Edits to a nanobody against an HMA domain-containing protein

The target is an HMA domain-containing protein from Poribacteria bacterium: MAMLKKAKIKIDGMTCQHCVKTVTDVMMGIDGVSQVKVNLKKGEARLKFERDLLDLELLETAIVTAGFEFVSLK

The starting nanobody binder, numbered sequentially along its chain, is: QVQLQESGGGLVQTGGSLRLSCKASGRIDGDYVTAWSRQAPGKQREFVASISQSDGKTYYSGSVKGRFTVSRDNAKETVYLQMNDLKPEDSAVYYCAAVVFSYRGGRLRITGYWGRGTQVTVSS

All structures and binding outcomes here are computational predictions, and none comes from an experiment.

The binder's L108, in CDR3, rests against target D25 and V26. Would L108->K be predicted to mature affinity? No, predicted affinity erodes sharply, and the mutant has no reliable pose. Lysine might seem a good partner for D25, but a long, charged side chain probably sits poorly beside the nonpolar V26.

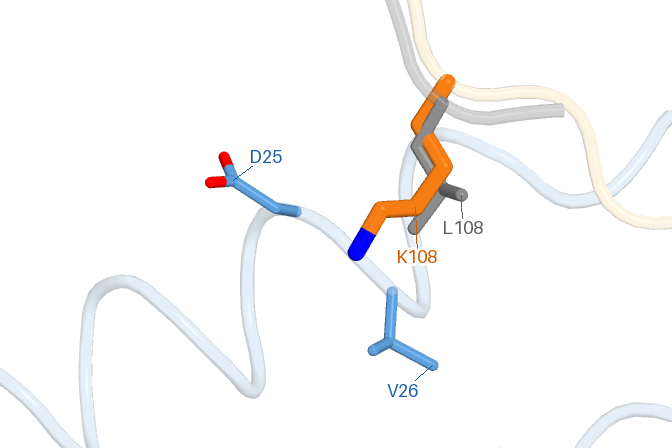
L108->K near target D25 and V26, with the old side chain gray, the new one orange and target residues blue. The close-ups each come from a single predicted structure, whose polar contacts are dashed; some don't hold up in repeat predictions, and the text doesn't count them.

Binder Y59, in CDR2, lies against target V64, T65 and G67 and hydrogen-bonds to the T65 backbone. Binder I110, in CDR3, contacts target V26, G29, I30, L58 and A62, with a backbone hydrogen bond to G29. Should Y59->M with I110->N be avoided? Yes, predicted binding drops. The binder docks differently, with M59 on target I30 and L58 and N110 hydrogen-bonded to E60. Losing both a ring and a hydrophobic anchor may unseat it.

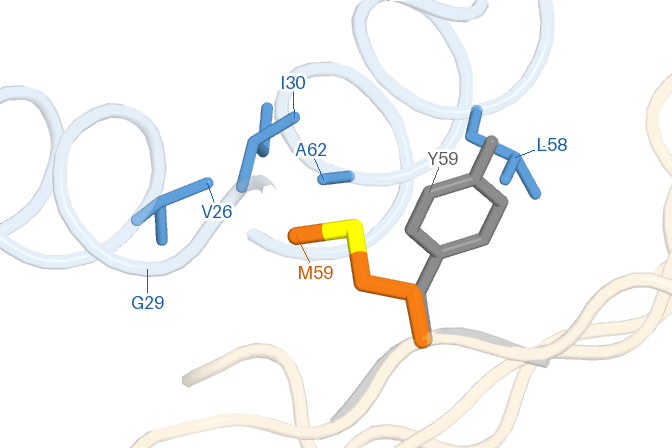
Y59->M, with target V26, G29, I30, L58 and A62.

Binder L108 meets target D25 and V26, while I110 covers the hydrophobic patch around I30 and L58. Gain, loss or no change from L108->W with I110->D? A large predicted loss, with no dependable pose. Burying a carboxylate in that patch should be costly, though the bulky tryptophan may share the blame.

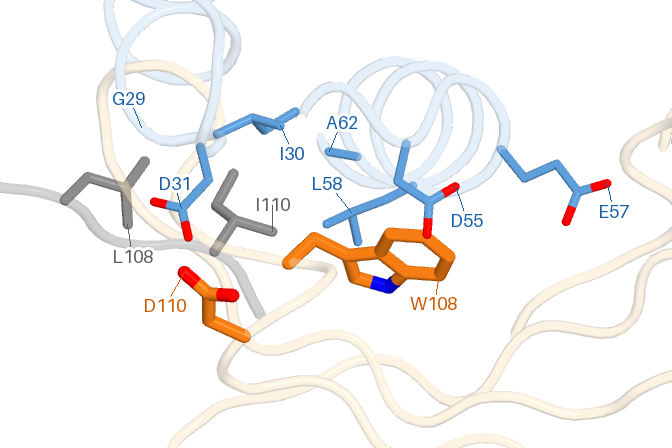
I110->D and L108->W, with target residues including I30, D31 and L58.

Binder S50, in CDR2, grazes target T65, and I110 sits on the hydrophobic patch. Is the mutant with S50->V and I110->L a gain or a loss for binding? Seemingly a heavy loss, and the prediction settles on no pose. Leucine is as nonpolar as isoleucine but branches differently, while valine lacks serine's hydroxyl. Either could matter.

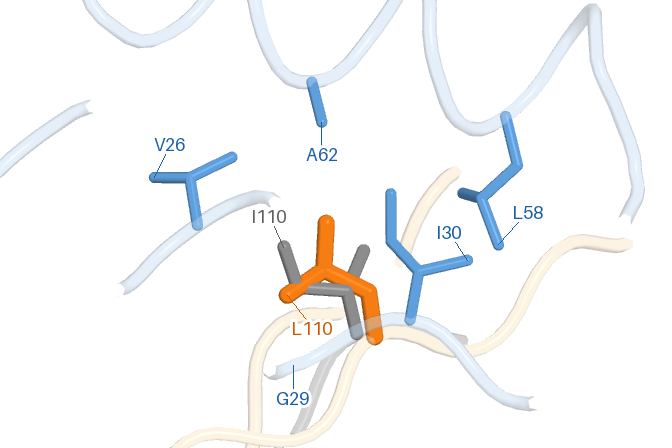
I110->L, with target V26, G29, I30, L58 and A62.

Binder A35, in CDR1, brushes target T61, and T111, in CDR3, brushes L58. How would you describe the impact of A35->K with T111->S on predicted binding? Negative, most likely, and the pose is uncertain. Lysine may crowd a space suited to alanine, although the milder serine edit cannot be cleared.

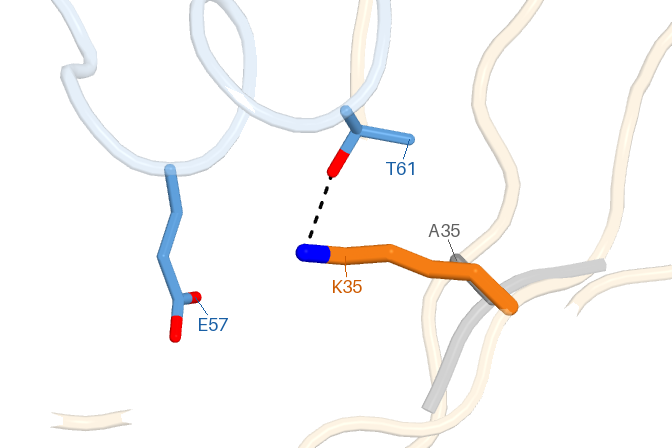
A35->K, with target E57 and T61.

In CDR3, binder V99 presses against target L58 and T61, and R109 forms a salt bridge with D31. Is there reason to worry that V99->L with R109->S might wreck binding? No, predicted binding stays about level, and neither edit is kept. L99 also reaches target A62, but S109 only skims G29, and I110 loses its packing against G29 and A62. These changes may cancel, or the salt bridge may contribute little.

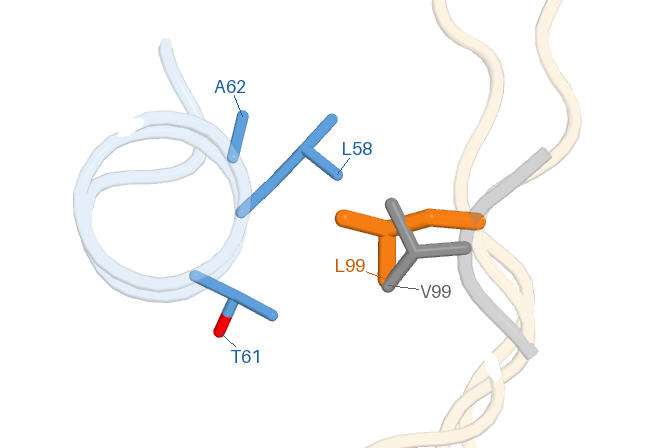
V99->L, with target L58, T61 and A62.

Binder F101, in CDR3, lightly touches target T65. Would F101->Y count as an affinity-maturing change? Yes, predicted affinity improves, and this mutant becomes the best design so far. Y101 lightly touches target A62 and T65, while the R109 salt bridge and I110's contact with A62 disappear. A hydroxyl may suit this partly polar edge, but the contacts do not explain the gain.

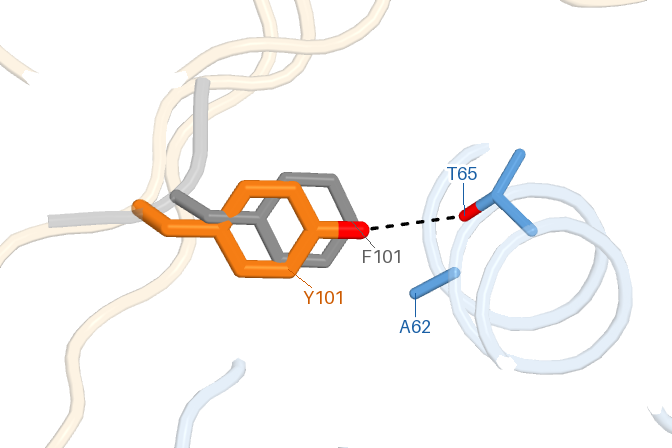
F101->Y, with target A62 and T65.

Binder R109 now just grazes target M28 and G29, while I110 packs against V26, G29, I30 and L58. Should R109->M with I110->L be avoided? Yes, predicted binding falls steeply. M109 skims G29, and binder L108 shifts from target D25 to V26. L110 keeps the backbone bond to G29 but loses V26 and L58, suggesting that isoleucine's shape helps it span the patch.

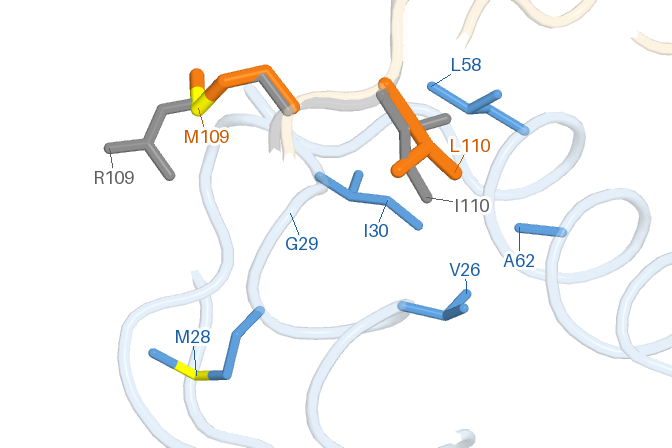
I110->L and R109->M, with target V26, M28, G29, I30 and L58.

Binder Y59 hydrogen-bonds to the backbone of target T65, and I110 lies across V26, I30 and L58. Gain, loss or no change from Y59->F with I110->N? A large loss is predicted, and no convincing pose emerges. Phenylalanine cannot make that hydrogen bond, and asparagine puts a polar amide on a greasy surface, so both may contribute.

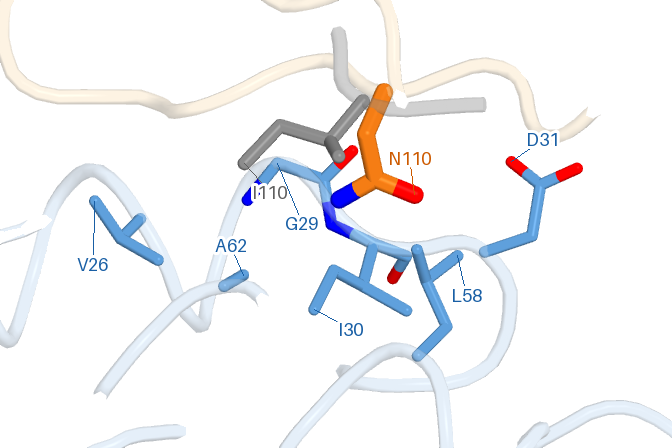
I110->N, with target residues including V26, I30 and L58.

Binder Y59 covers target V64, T65 and G67, while Y101 brushes A62 and T65. Would you call Y59->W with Y101->W a gain or a loss? Seemingly a loss in predicted binding. W101 packs against target V26 and T65, and binder L108 and I110 pick up V26 and A62, respectively. However, W59 retains only V64 and loses the hydrogen bond, which may outweigh those additions.

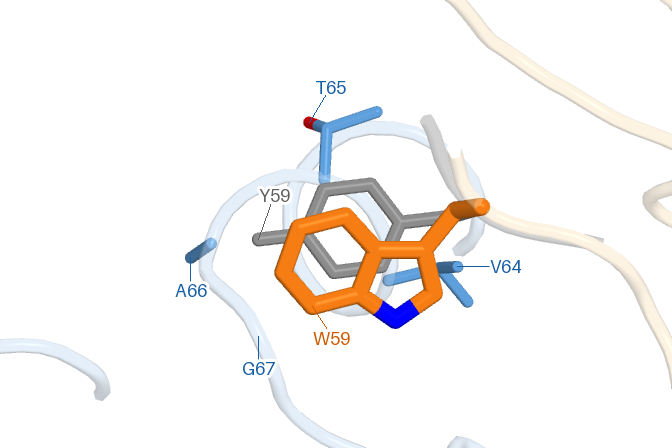
Y59->W, with target V64, T65, A66 and G67.

Binder S52, in CDR2, makes no lasting target contact, and L108 rests on target D25. How would you describe the impact of S52->V with L108->P? Positive, according to the prediction, and both edits join Y101 in the best design so far. V52 grazes target T65, and P108 keeps the contact with D25. Proline may stiffen CDR3 and valine may add a little packing, but their effects cannot be separated.

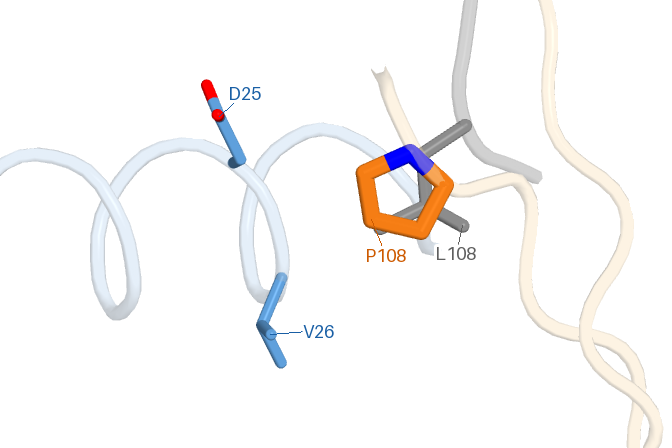
L108->P, with target D25 and V26.

Binder Y59 still spans target V64, T65 and G67, and T111 brushes L58. Might Y59->L with T111->M wreck binding? Yes, binding is predicted to worsen greatly. M111 merely brushes L58, and L59 only grazes V64. Binder V99 gains target T61, but framework F47 loses E60 and T61, and a hydrogen bond from S50 to T65 goes too. The tyrosine may help seat its neighbors along this helix.

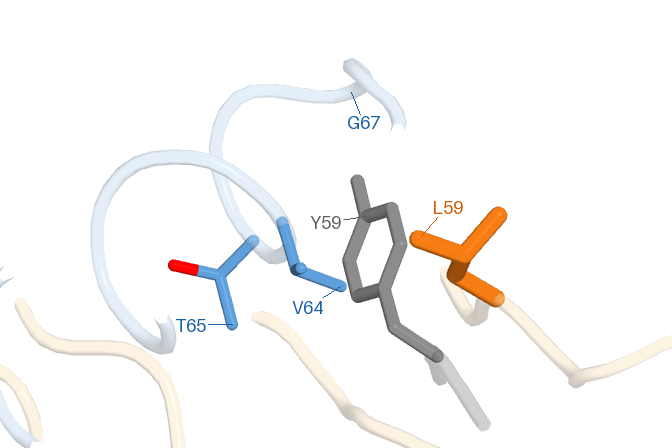
Y59->L, with target V64, T65 and G67.

Binder S50 hydrogen-bonds to target T65, and I110 contacts V26, I30 and L58. Would S50->Q with I110->M be expected to mature affinity? No, predicted affinity erodes badly, and the mutant finds no reliable pose. Glutamine may be too long to replace serine's bond, and flexible methionine may fill the patch less snugly.

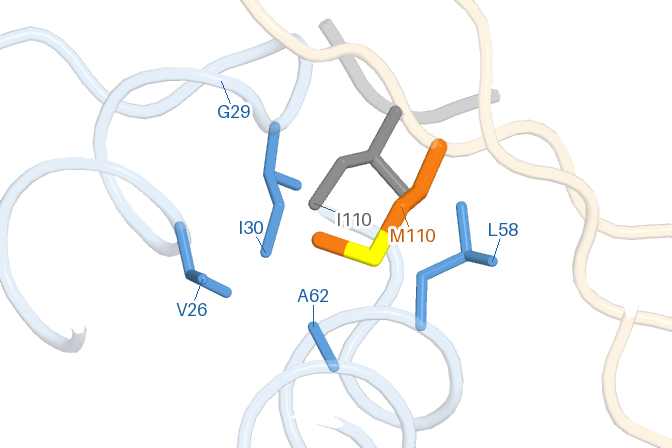
I110->M, with target V26, G29, I30, L58 and A62.

In CDR3, binder R109 skims target G29, and G112 skims L58. Should R109->Y with G112->Q be avoided? Yes, predicted binding drops sharply, with no trustworthy pose. Replacing glycine adds bulk and restricts the backbone, which could disturb the loop, though the tyrosine may also be responsible.

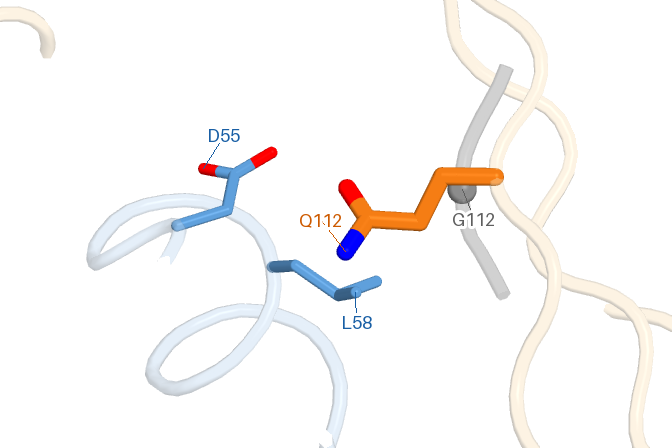
G112->Q, with target D55 and L58.

Binder P108 sits against target D25, and R109 grazes G29. Gain, loss or no change from P108->M with R109->S? A large predicted loss, leaving the pose unresolved. Serine at 109 was tolerated in an earlier pairing, so suspicion falls on exchanging the compact, rigid proline for a long, flexible chain.

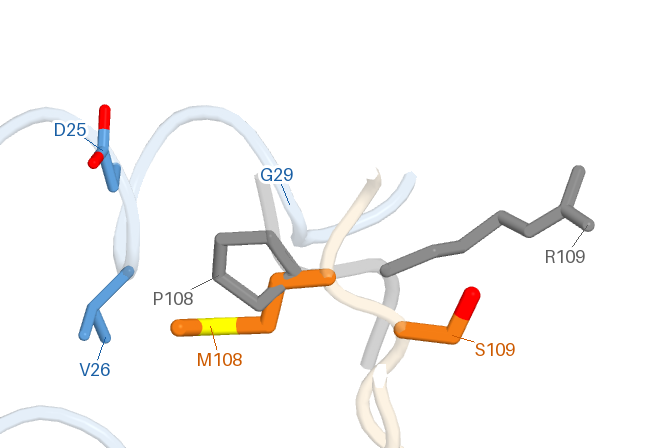
P108->M and R109->S, with target D25, V26 and G29.

Neither binder T34, in CDR1, nor S102, in CDR3, touches the target consistently. Is T34->D with S102->R a gain or a loss for binding? Seemingly a gain in the prediction, and both edits enter the best design so far. Neither new residue makes a steady target contact, so contacts offer no explanation. An indirect effect on loop shape or overall electrostatics is possible.

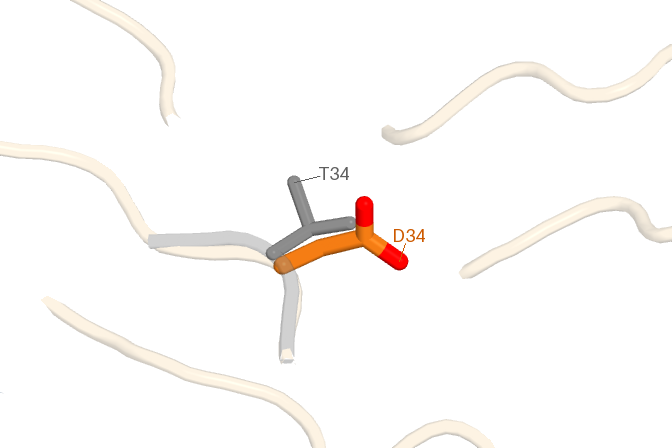
T34->D, with no target residue close enough to be drawn.

Binder V52 grazes target T65, and Y101 grazes A62 and T65. How would you describe the impact of V52->S with Y101->F, which restores both starting residues? Strongly negative for predicted binding. F101 packs more closely on target A62 and T65, and binder V99 and I110 gain T61 and A62, respectively. Yet S52 loses touch with the target, and the bond between S50 and T65 vanishes. The valine and tyrosine may together support a better arrangement around T65.

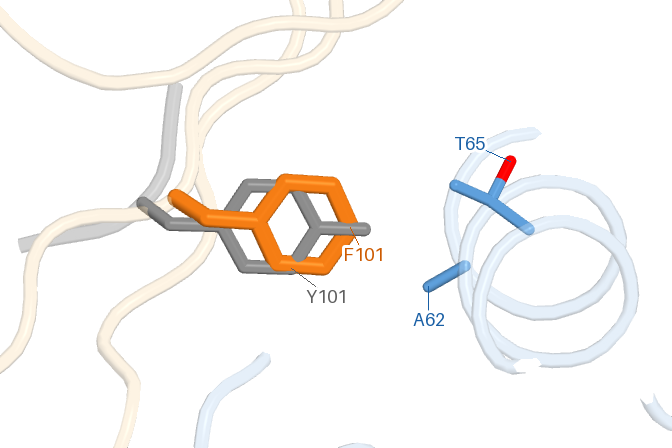
Y101->F, with target A62 and T65.

The best design overall carries T34->D, S52->V, F101->Y, S102->R and L108->P, and is predicted to bind far better than the start, with a confidently modelled interface: QVQLQESGGGLVQTGGSLRLSCKASGRIDGDYVDAWSRQAPGKQREFVASIVQSDGKTYYSGSVKGRFTVSRDNAKETVYLQMNDLKPEDSAVYYCAAVVYRYRGGRPRITGYWGRGTQVTVSS

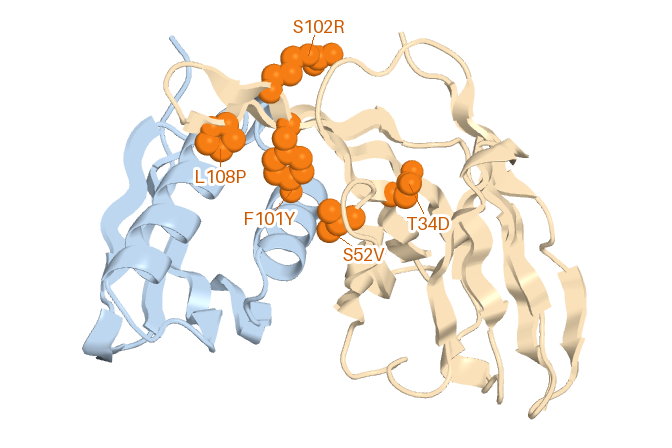
The final complex, with the target pale blue, the binder pale orange and side chains that differ from the start as orange spheres.

The predictions favor a binder that places isoleucine at 110 on target V26, I30 and L58, with a backbone hydrogen bond to G29. They favor tyrosine at 59 across target V64, T65 and G67, and a small hydroxyl side chain at 50 to bond with T65. Every mutant altering these positions fared worse, although each carried two edits. Nonpolar binder V33, F47 and V99 pack along the target helix from L58 to T65, while framework S37, R45 and W114 meet E57, and W114 bonds to D55. Beside target D25, the favored design has a compact proline at 108 and a salt bridge from binder R107.

Tyrosine is preferred to phenylalanine at 101, while V52 and P108, like D34 and R102, are supported only as pairs. The salt bridge to target D31 appears dispensable. The predictions argue against lysine at 108, polar or differently shaped side chains at 110 and, more tentatively, added bulk at 35, 50 and 112.